Scientist: The target is a DUF6314 domain-containing protein from Phyllobacteriaceae, possibly just one domain of it: MAGSLVGEWKVRRTMIDFLAGATYRFAGDAVVTENAFTEHGTMRIGSHEMPASRRYRLEPGEGSMRILHADGRDFIELEPEAAQTVRHLCGADLYVGHFFFRGLDEWAEAWRVTGPRKNYASLGRFRRFNA

The starting design is an 84-residue minibinder: MRRLREDGLVVIYSENVDDKFVILVPREDTDDPSLLLVNKRSGRVKLVDSEEEESEDFSDVFDGSEDRAIRIALRFLRRRLARR

Modelled complex:
């Protein structure tokens, strides 16, 4: 699982924010190493563009991969399954994620996030660069 | 969260959110997973993750229920997959 994701990825993501009543679109790149996921790109809402990034730490396990926040707090764990659901409770915010892997060169993540100050859904698509 | 299988497509979840139903359909074997919105009043189905505005109006067959919203969303997606 973890080793198969190492490399460079082209990323497109759409997020629907139900509280703000807005749709955000992200385009960028991600780099996955044995111990890190980093993503940089541009977030767009209407005619406004802004830089956006996110980072996670990765800890490979026996066939699985732990994903942690940049500060080391636990987030989720991915299993060697082509389709899976993960859940994470961050304070009062519930993150439900769905991961889809197709071969070695494509994956997608869908998130549904609900909480006192959060209500959004997103779908991100990853395609291996130069694949 | 609901699962509905129709014509080889499986709904991972559907949710009632404000004036819309939000529906996630996983990939079968040839396309990416799809995130769709169905307007509760009109039955207008919109594909969220397309850069081009892709939508279709199902007002003539929509009854406002979540079950029907799922069915028109899958019909919309199936017709698009068949054109590819």
């Amino acid at each position: 699982m973890a080793g198969s994701l190492v490399g460079e990825w082209k990323v497109r993501r759409t997020m629907i924010d139900f509280l703000a009543g807005a749709t955000y679109r992200f385009a960028g790149d991600a780099v996955v190493t044995e111990n890190a996921f980093t993503e940089h790109g541009t977030m767009r809402i209407g005619s406004h563009e802004m830089p956006a990034s996110r980072r996670y730490r990765l800890e490979p396990g026996e066939g699985s991969m732990r994903i942690l926040h940049a500060d080391g707090r636990d987030f989720i764990e991915l299993e060697p399954e082509a389709a899976q659901t993960v859940r994470h409770l961050c304070g009062a915010d519930l993150y439900v994620g769905h991961f889809f892997f197709r071969g070695l060169d494509e994956w997608a993540e869908a998130w549904r996030v609900t909480g006192p100050r959060k209500n959004y859904a997103s779908l991100g698509r990853f395609r291996r660069f130069n694949a | 969260m609901r699962r509905l299988r129709e014509d080889g497509l499986v709904v991972i979840y559907s949710e009632n959110v404000d004036d819309k139903f939000v529906i996630l359909v996983p990939r079968e074997d040839t396309d990416d997973p799809s995130l769709l919105l169905v307007n509760k009043r009109s039955g207008r189905v919109k594909l969220v993750d397309s850069e081009e505005e892709e939508s279709e109006d199902f007002s003539d067959v929509f009854d406002g229920s979540e079950d029907r919203a799922i069915r028109i969303a899958l019909r919309f997606l199936r017709r698009r997959l068949a054109r590819r």

How does it sit?

Colleague: All structures and binding outcomes here are computed, not measured. The binder lays its strands across a mostly β-strand face of the target. Binder I12, Y13, L24 and P26 cover the area around target H98 and F100, while V17, V22, L35 and L37 meet target F18, I16 and L123. Target arginines supply salt bridges: R112 with binder E15, and R125 with binder D32 and D49.

Scientist: What does the candidate L35A/D49E do?

Colleague: It is a poorer predicted binder than the start, with no reliable pose. Binder L35, on the third strand, and D49, in a loop, both rested against target L123. Alanine removes hydrophobic bulk, and glutamate lengthens the acid that paired with target R125. Either could be responsible.

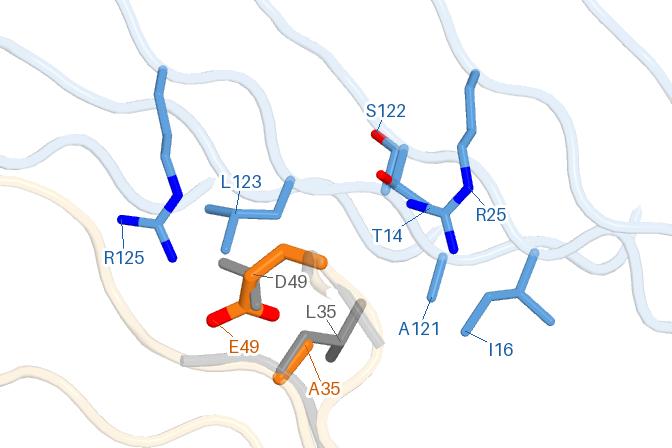
L35A/D49E on the earlier pose near target L123 and R125, with old side chains gray, new ones orange and target residues blue. Each close-up shows one of several predicted models, with close polar atoms joined by dashes; the text counts only contacts that most of the models share.

Scientist: And L35F/D49Q?

Colleague: The calculation strongly disfavors it, and again cannot place the binder with confidence. Phenylalanine may crowd the space beside target L123, and neutral glutamine cannot form a salt bridge with R125. The two effects cannot be separated here.

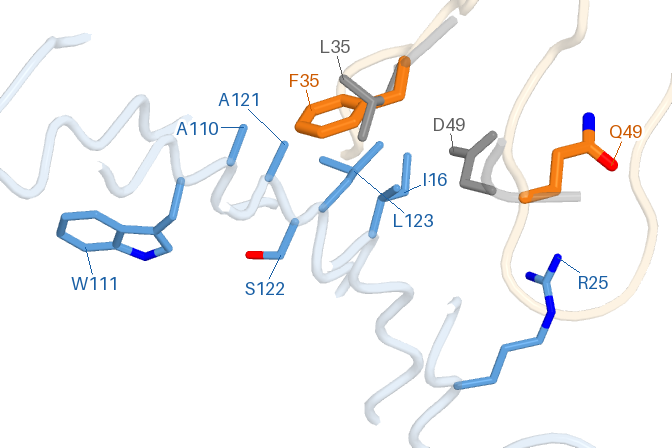
L35F/D49Q laid onto the earlier pose, near target I16, A121 and L123.

Scientist: What about D49N alone?

Colleague: The modelled interaction gets much weaker, and no dependable pose emerges. Asparagine is nearly the size of aspartate but uncharged, which suggests that the charge facing target R125 matters.

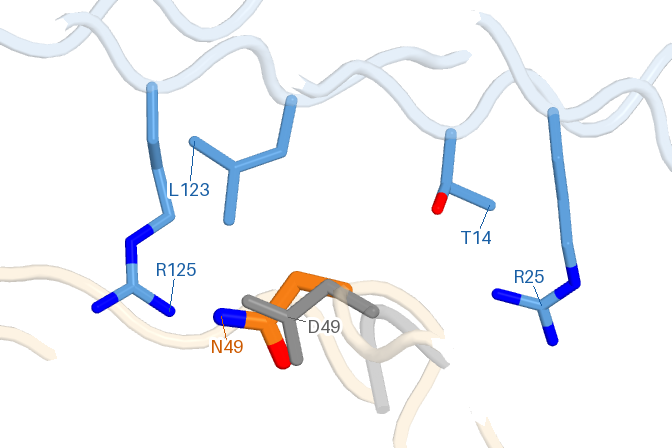
D49N with target T14, R25, L123 and R125.

Scientist: How does D32P fare?

Colleague: The prediction is essentially unchanged, so the starting design stays. On the binder's third strand, proline still touches target R125. It gives up the salt bridge, but also removes a negative charge near target E106, and binder D31 now pairs with target R102. These changes may offset one another.

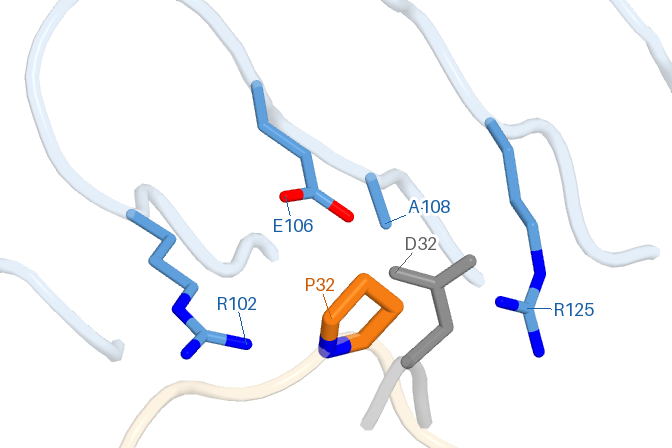
D32P with target R102, E106 and R125.

Scientist: What happens with L24A?

Colleague: It underperforms badly in silico. Binder L24, on the second strand, lay against target H98 and A110. Alanine probably cannot fill that space, though with no trustworthy pose this remains an inference.

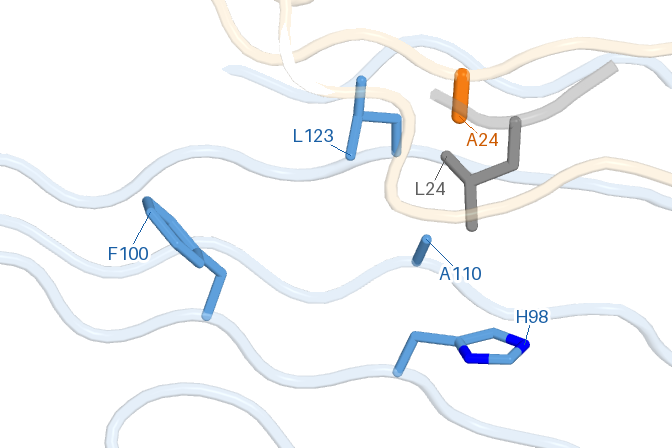
L24A with target H98, F100, A110 and L123.

Scientist: And the pair M1Y/E15Q?

Colleague: That is computed to be unfavorable, and the pose becomes uncertain. Binder M1 only grazed target H98, whereas E15, on the first strand, formed a salt bridge with target R112. Losing that charge is a plausible cause, but the bulky tyrosine could contribute too.

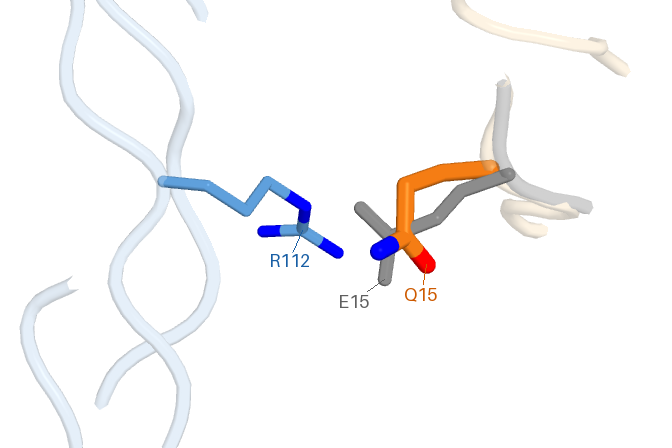
E15Q laid onto the earlier pose beside target R112.

Scientist: What does E51Q give?

Colleague: A poorer predicted binder, with no settled placement. This binder loop residue had no consistent target contact, so the contacts do not explain it. Removing a negative charge may reduce the general attraction to an arginine-rich face.

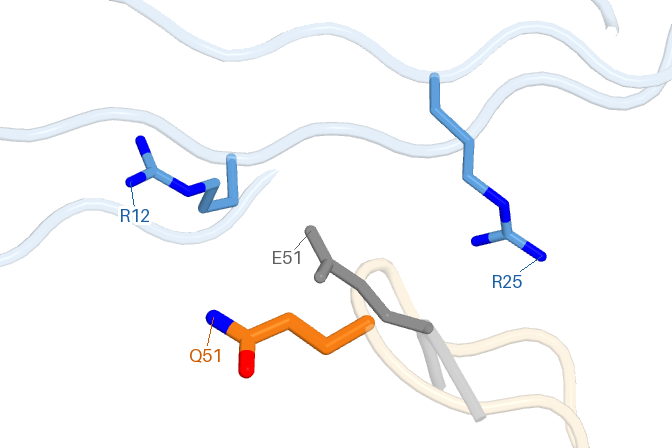
E51Q with target R12 and R25.

Scientist: How about K46I?

Colleague: It is favored by the calculation and becomes the best design so far. Neither lysine nor isoleucine at this fourth-strand position steadily touches the target, so the effect looks indirect. Isoleucine suits β-strands, and the mutation removes a positive charge. Binder L35 gains contact with target A121, and V48 a backbone hydrogen bond to target T14. Binder D32 is no longer close to target E106, although E15 loses its packing against target R112.

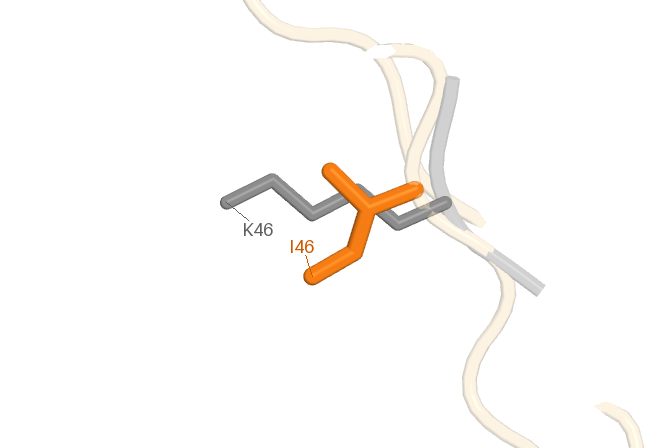
K46I, with no target residue near enough to draw.

Scientist: With K46I in place, what does E51D do?

Colleague: The modelled interaction gets weaker, so the glutamate stays. In the K46I design, binder E51 forms a salt bridge with target R12. The shorter aspartate only brushes R12 and R25, apparently falling short in this arrangement. Binder P26 also loses contact with target F100.

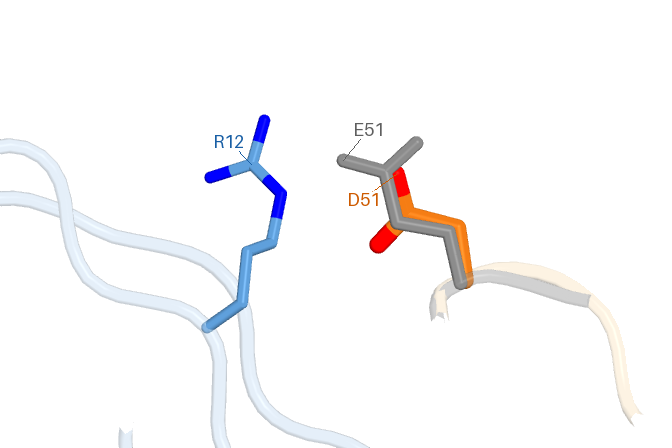
E51D beside target R12.

Scientist: And D49N on the K46I background?

Colleague: It underperforms the best design so far in silico. Asparagine makes a backbone hydrogen bond to target R25, but loses the R125 salt bridge and the L123 contact. Neighboring binder V48 loses its backbone bonds to target T14 and R25. New contacts from binder E15 and D31 do not appear to compensate.

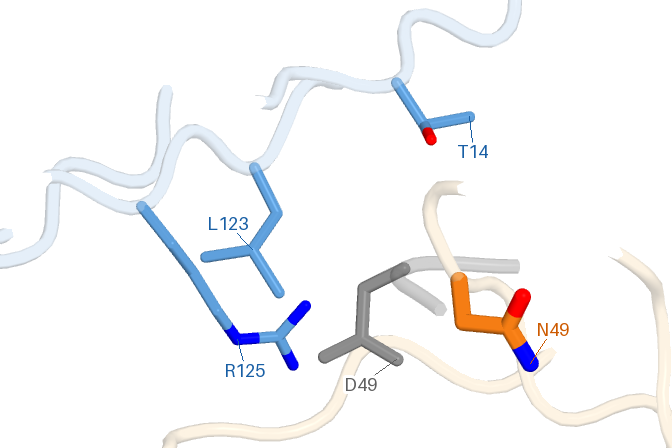
D49N with target T14, L123 and R125.

Scientist: What is the result for K20Q?

Colleague: The calculation disfavors it heavily and yields no convincing pose. Binder K20, on the second strand, had no regular contact with the target, so the contacts offer no explanation. Evidently, removing a positive charge does not always help.

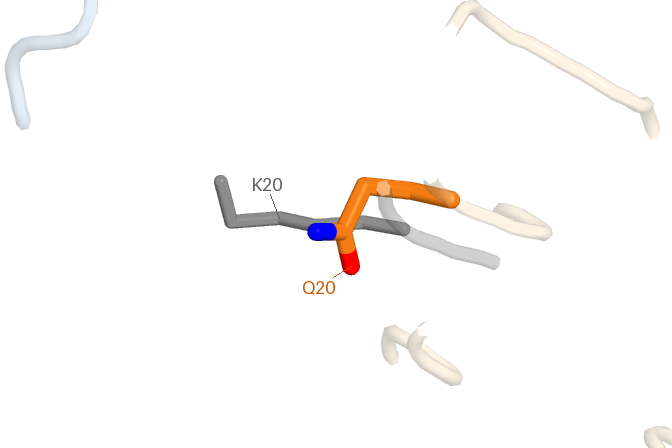
K20Q, with no target residue within drawing range.

Scientist: What about L24F?

Colleague: It is a much poorer predicted binder. The ring keeps target A110 but trades H98 for A121 and S122, and the pose shifts. Binder L35 loses those same two partners, and V48 loses its bond to target T14. The larger side chain seems to displace useful neighboring contacts.

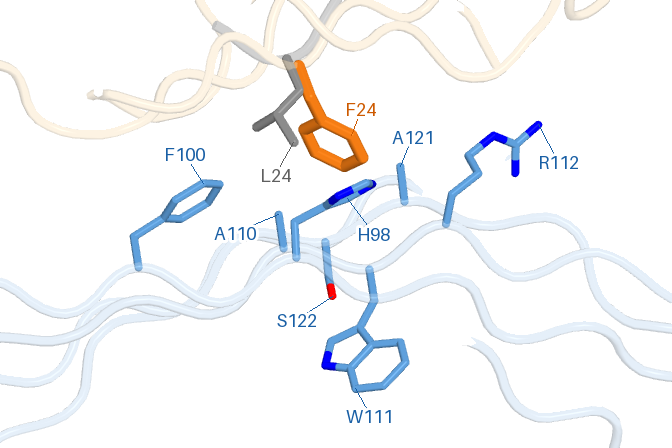
L24F with target H98, A110, A121 and S122.

Scientist: And L24G?

Colleague: This is computed to be unfavorable. Glycine loses target H98 and A110 and scarcely reaches L123. The binder shifts: I12 moves from target H98 to A108 and L123, P26 leaves target F100, and D32 loses its salt bridge with target R125. With smaller and larger replacements both disfavored, leucine seems to provide the fit that holds this pose.

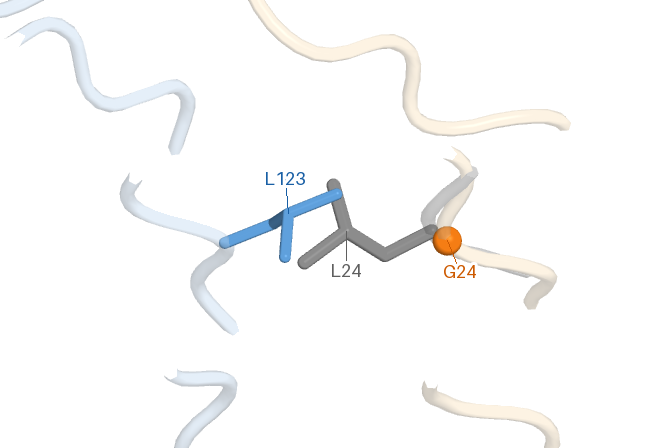
L24G near target L123, with the old binder laid onto the new pose.

Scientist: How does D49S come out?

Colleague: The modelled interaction weakens sharply. Serine still touches target L123 but cannot form the salt bridge with R125, and added packing by binder D32 against that arginine does not rescue it. Together with D49N, this points to charge as the main contribution of binder D49.

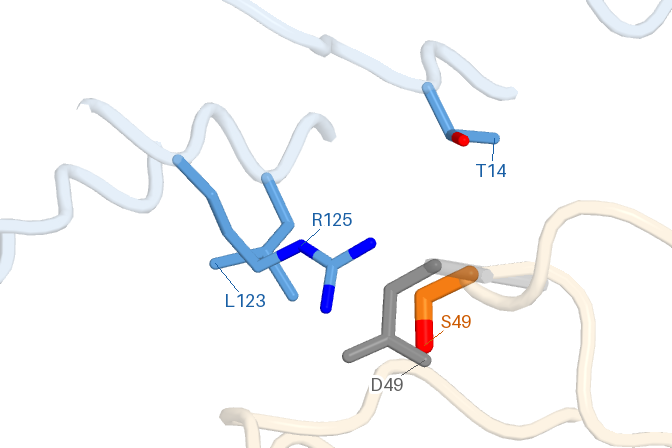
D49S with target T14, L123 and R125.

Scientist: What does L35P do?

Colleague: It underperforms by a wide margin in silico. Binder L35 spanned target I16, A121, S122 and L123, whereas proline meets T14 and I16 in a different pose. Proline lacks both leucine's reach and a backbone NH, so it may disrupt the third strand as well as its packing.

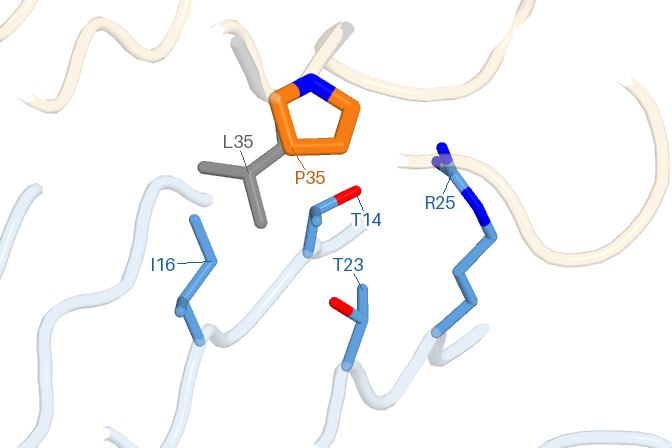
L35P near target T14 and I16, with the old binder laid onto the new pose.

Scientist: And D31L/V48A?

Colleague: That candidate is a better predicted binder, so both mutations join K46I in the best design so far. On the third strand, binder D31 hardly met target A82, F100 and F101. Leucine settles against A82 and F100, a nonpolar patch that should suit it better than an acid. In the loop, A48 keeps the contact with target I16 and the backbone bond to R25, but not the one to T14. Binder T30 gains a backbone bond to target R102, and E15 packs against target R112 again. Neither mutation appears alone, so the credit cannot be assigned.

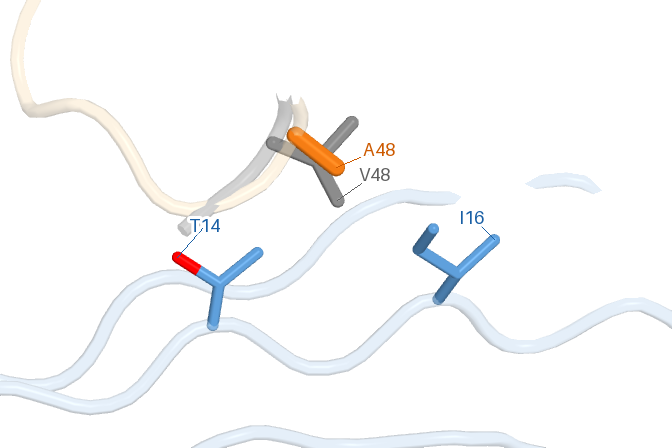
V48A with target T14 and I16.

Scientist: From there, what about P33I?

Colleague: It is computed to be highly unfavorable, leaving no credible pose. Binder P33, on the third strand, nestled among target F100, A108 and L123 and made a backbone hydrogen bond to R125. Isoleucine is also hydrophobic, so proline's compact shape and constrained backbone are probably what matter.

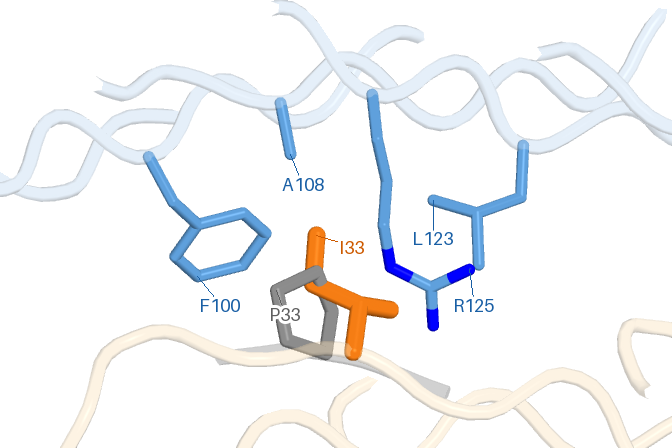
P33I with target F100, A108, L123 and R125.

Scientist: What does E51D do with D31L/V48A/K46I in place?

Colleague: The calculation strongly favors it, and it is kept. This time aspartate preserves the salt bridge with target R12, while binder L24 gains contact with target F100 and L31 with target A83. The same mutation was disfavored before D31L/V48A, which may have repositioned the binder enough for a shorter acid to reach.

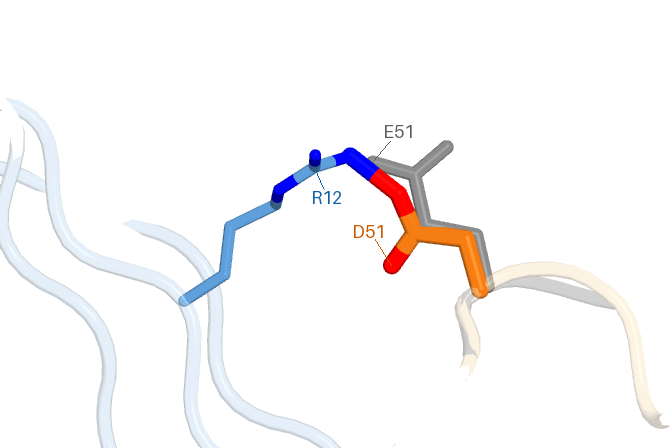
E51D next to target R12.

Scientist: Which design is best overall?

Colleague: The one carrying D31L/K46I/V48A/E51D. It is a far better predicted binder than the start, with a confidently modelled interface. Its sequence is: MRRLREDGLVVIYSENVDDKFVILVPREDTLDPSLLLVNKRSGRVILADSDEEESEDFSDVFDGSEDRAIRIALRFLRRRLARR

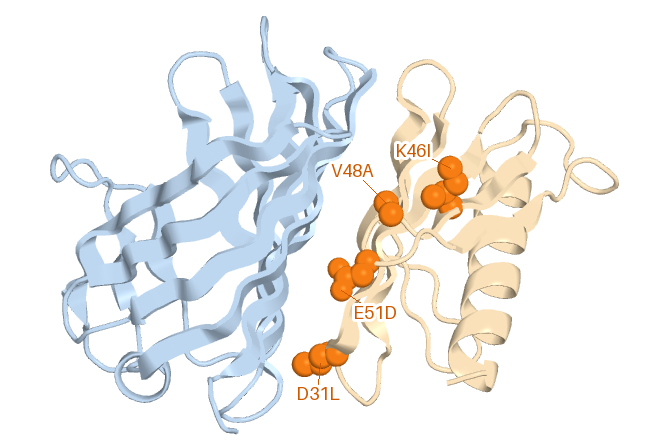
The whole final complex, with the target pale blue, the binder pale orange and side chains that differ from the start as orange spheres.

Scientist: So what does this target want from a binder?

Colleague: The predictions favor closely fitted nonpolar side chains with acids around them. Binder L24 covers target H98, F100 and A110, P33 sits among target F100, A108 and L123, and L35 meets target I16, S122 and L123. Leucine at binder position 31 extends this to target A82 and A83, though its support comes from a paired mutation. Binder I12, Y13, V17, V22, P26 and L37 add packing, but were never varied.

Among the acids, the clearest preference is for binder D49 against target R125. An acid at binder position 51 pairs with target R12, its preferred length depending on the rest of the design. Binder E15 pairs with target R112, with less direct evidence of its value, and D32 can give way to proline in the starting design. Away from the contacts, the predictions favor isoleucine at binder position 46 and keeping K20.

They argue against neutralizing binder positions 49 or 51, shrinking or enlarging L24, replacing P33 with isoleucine, or putting proline at position 35.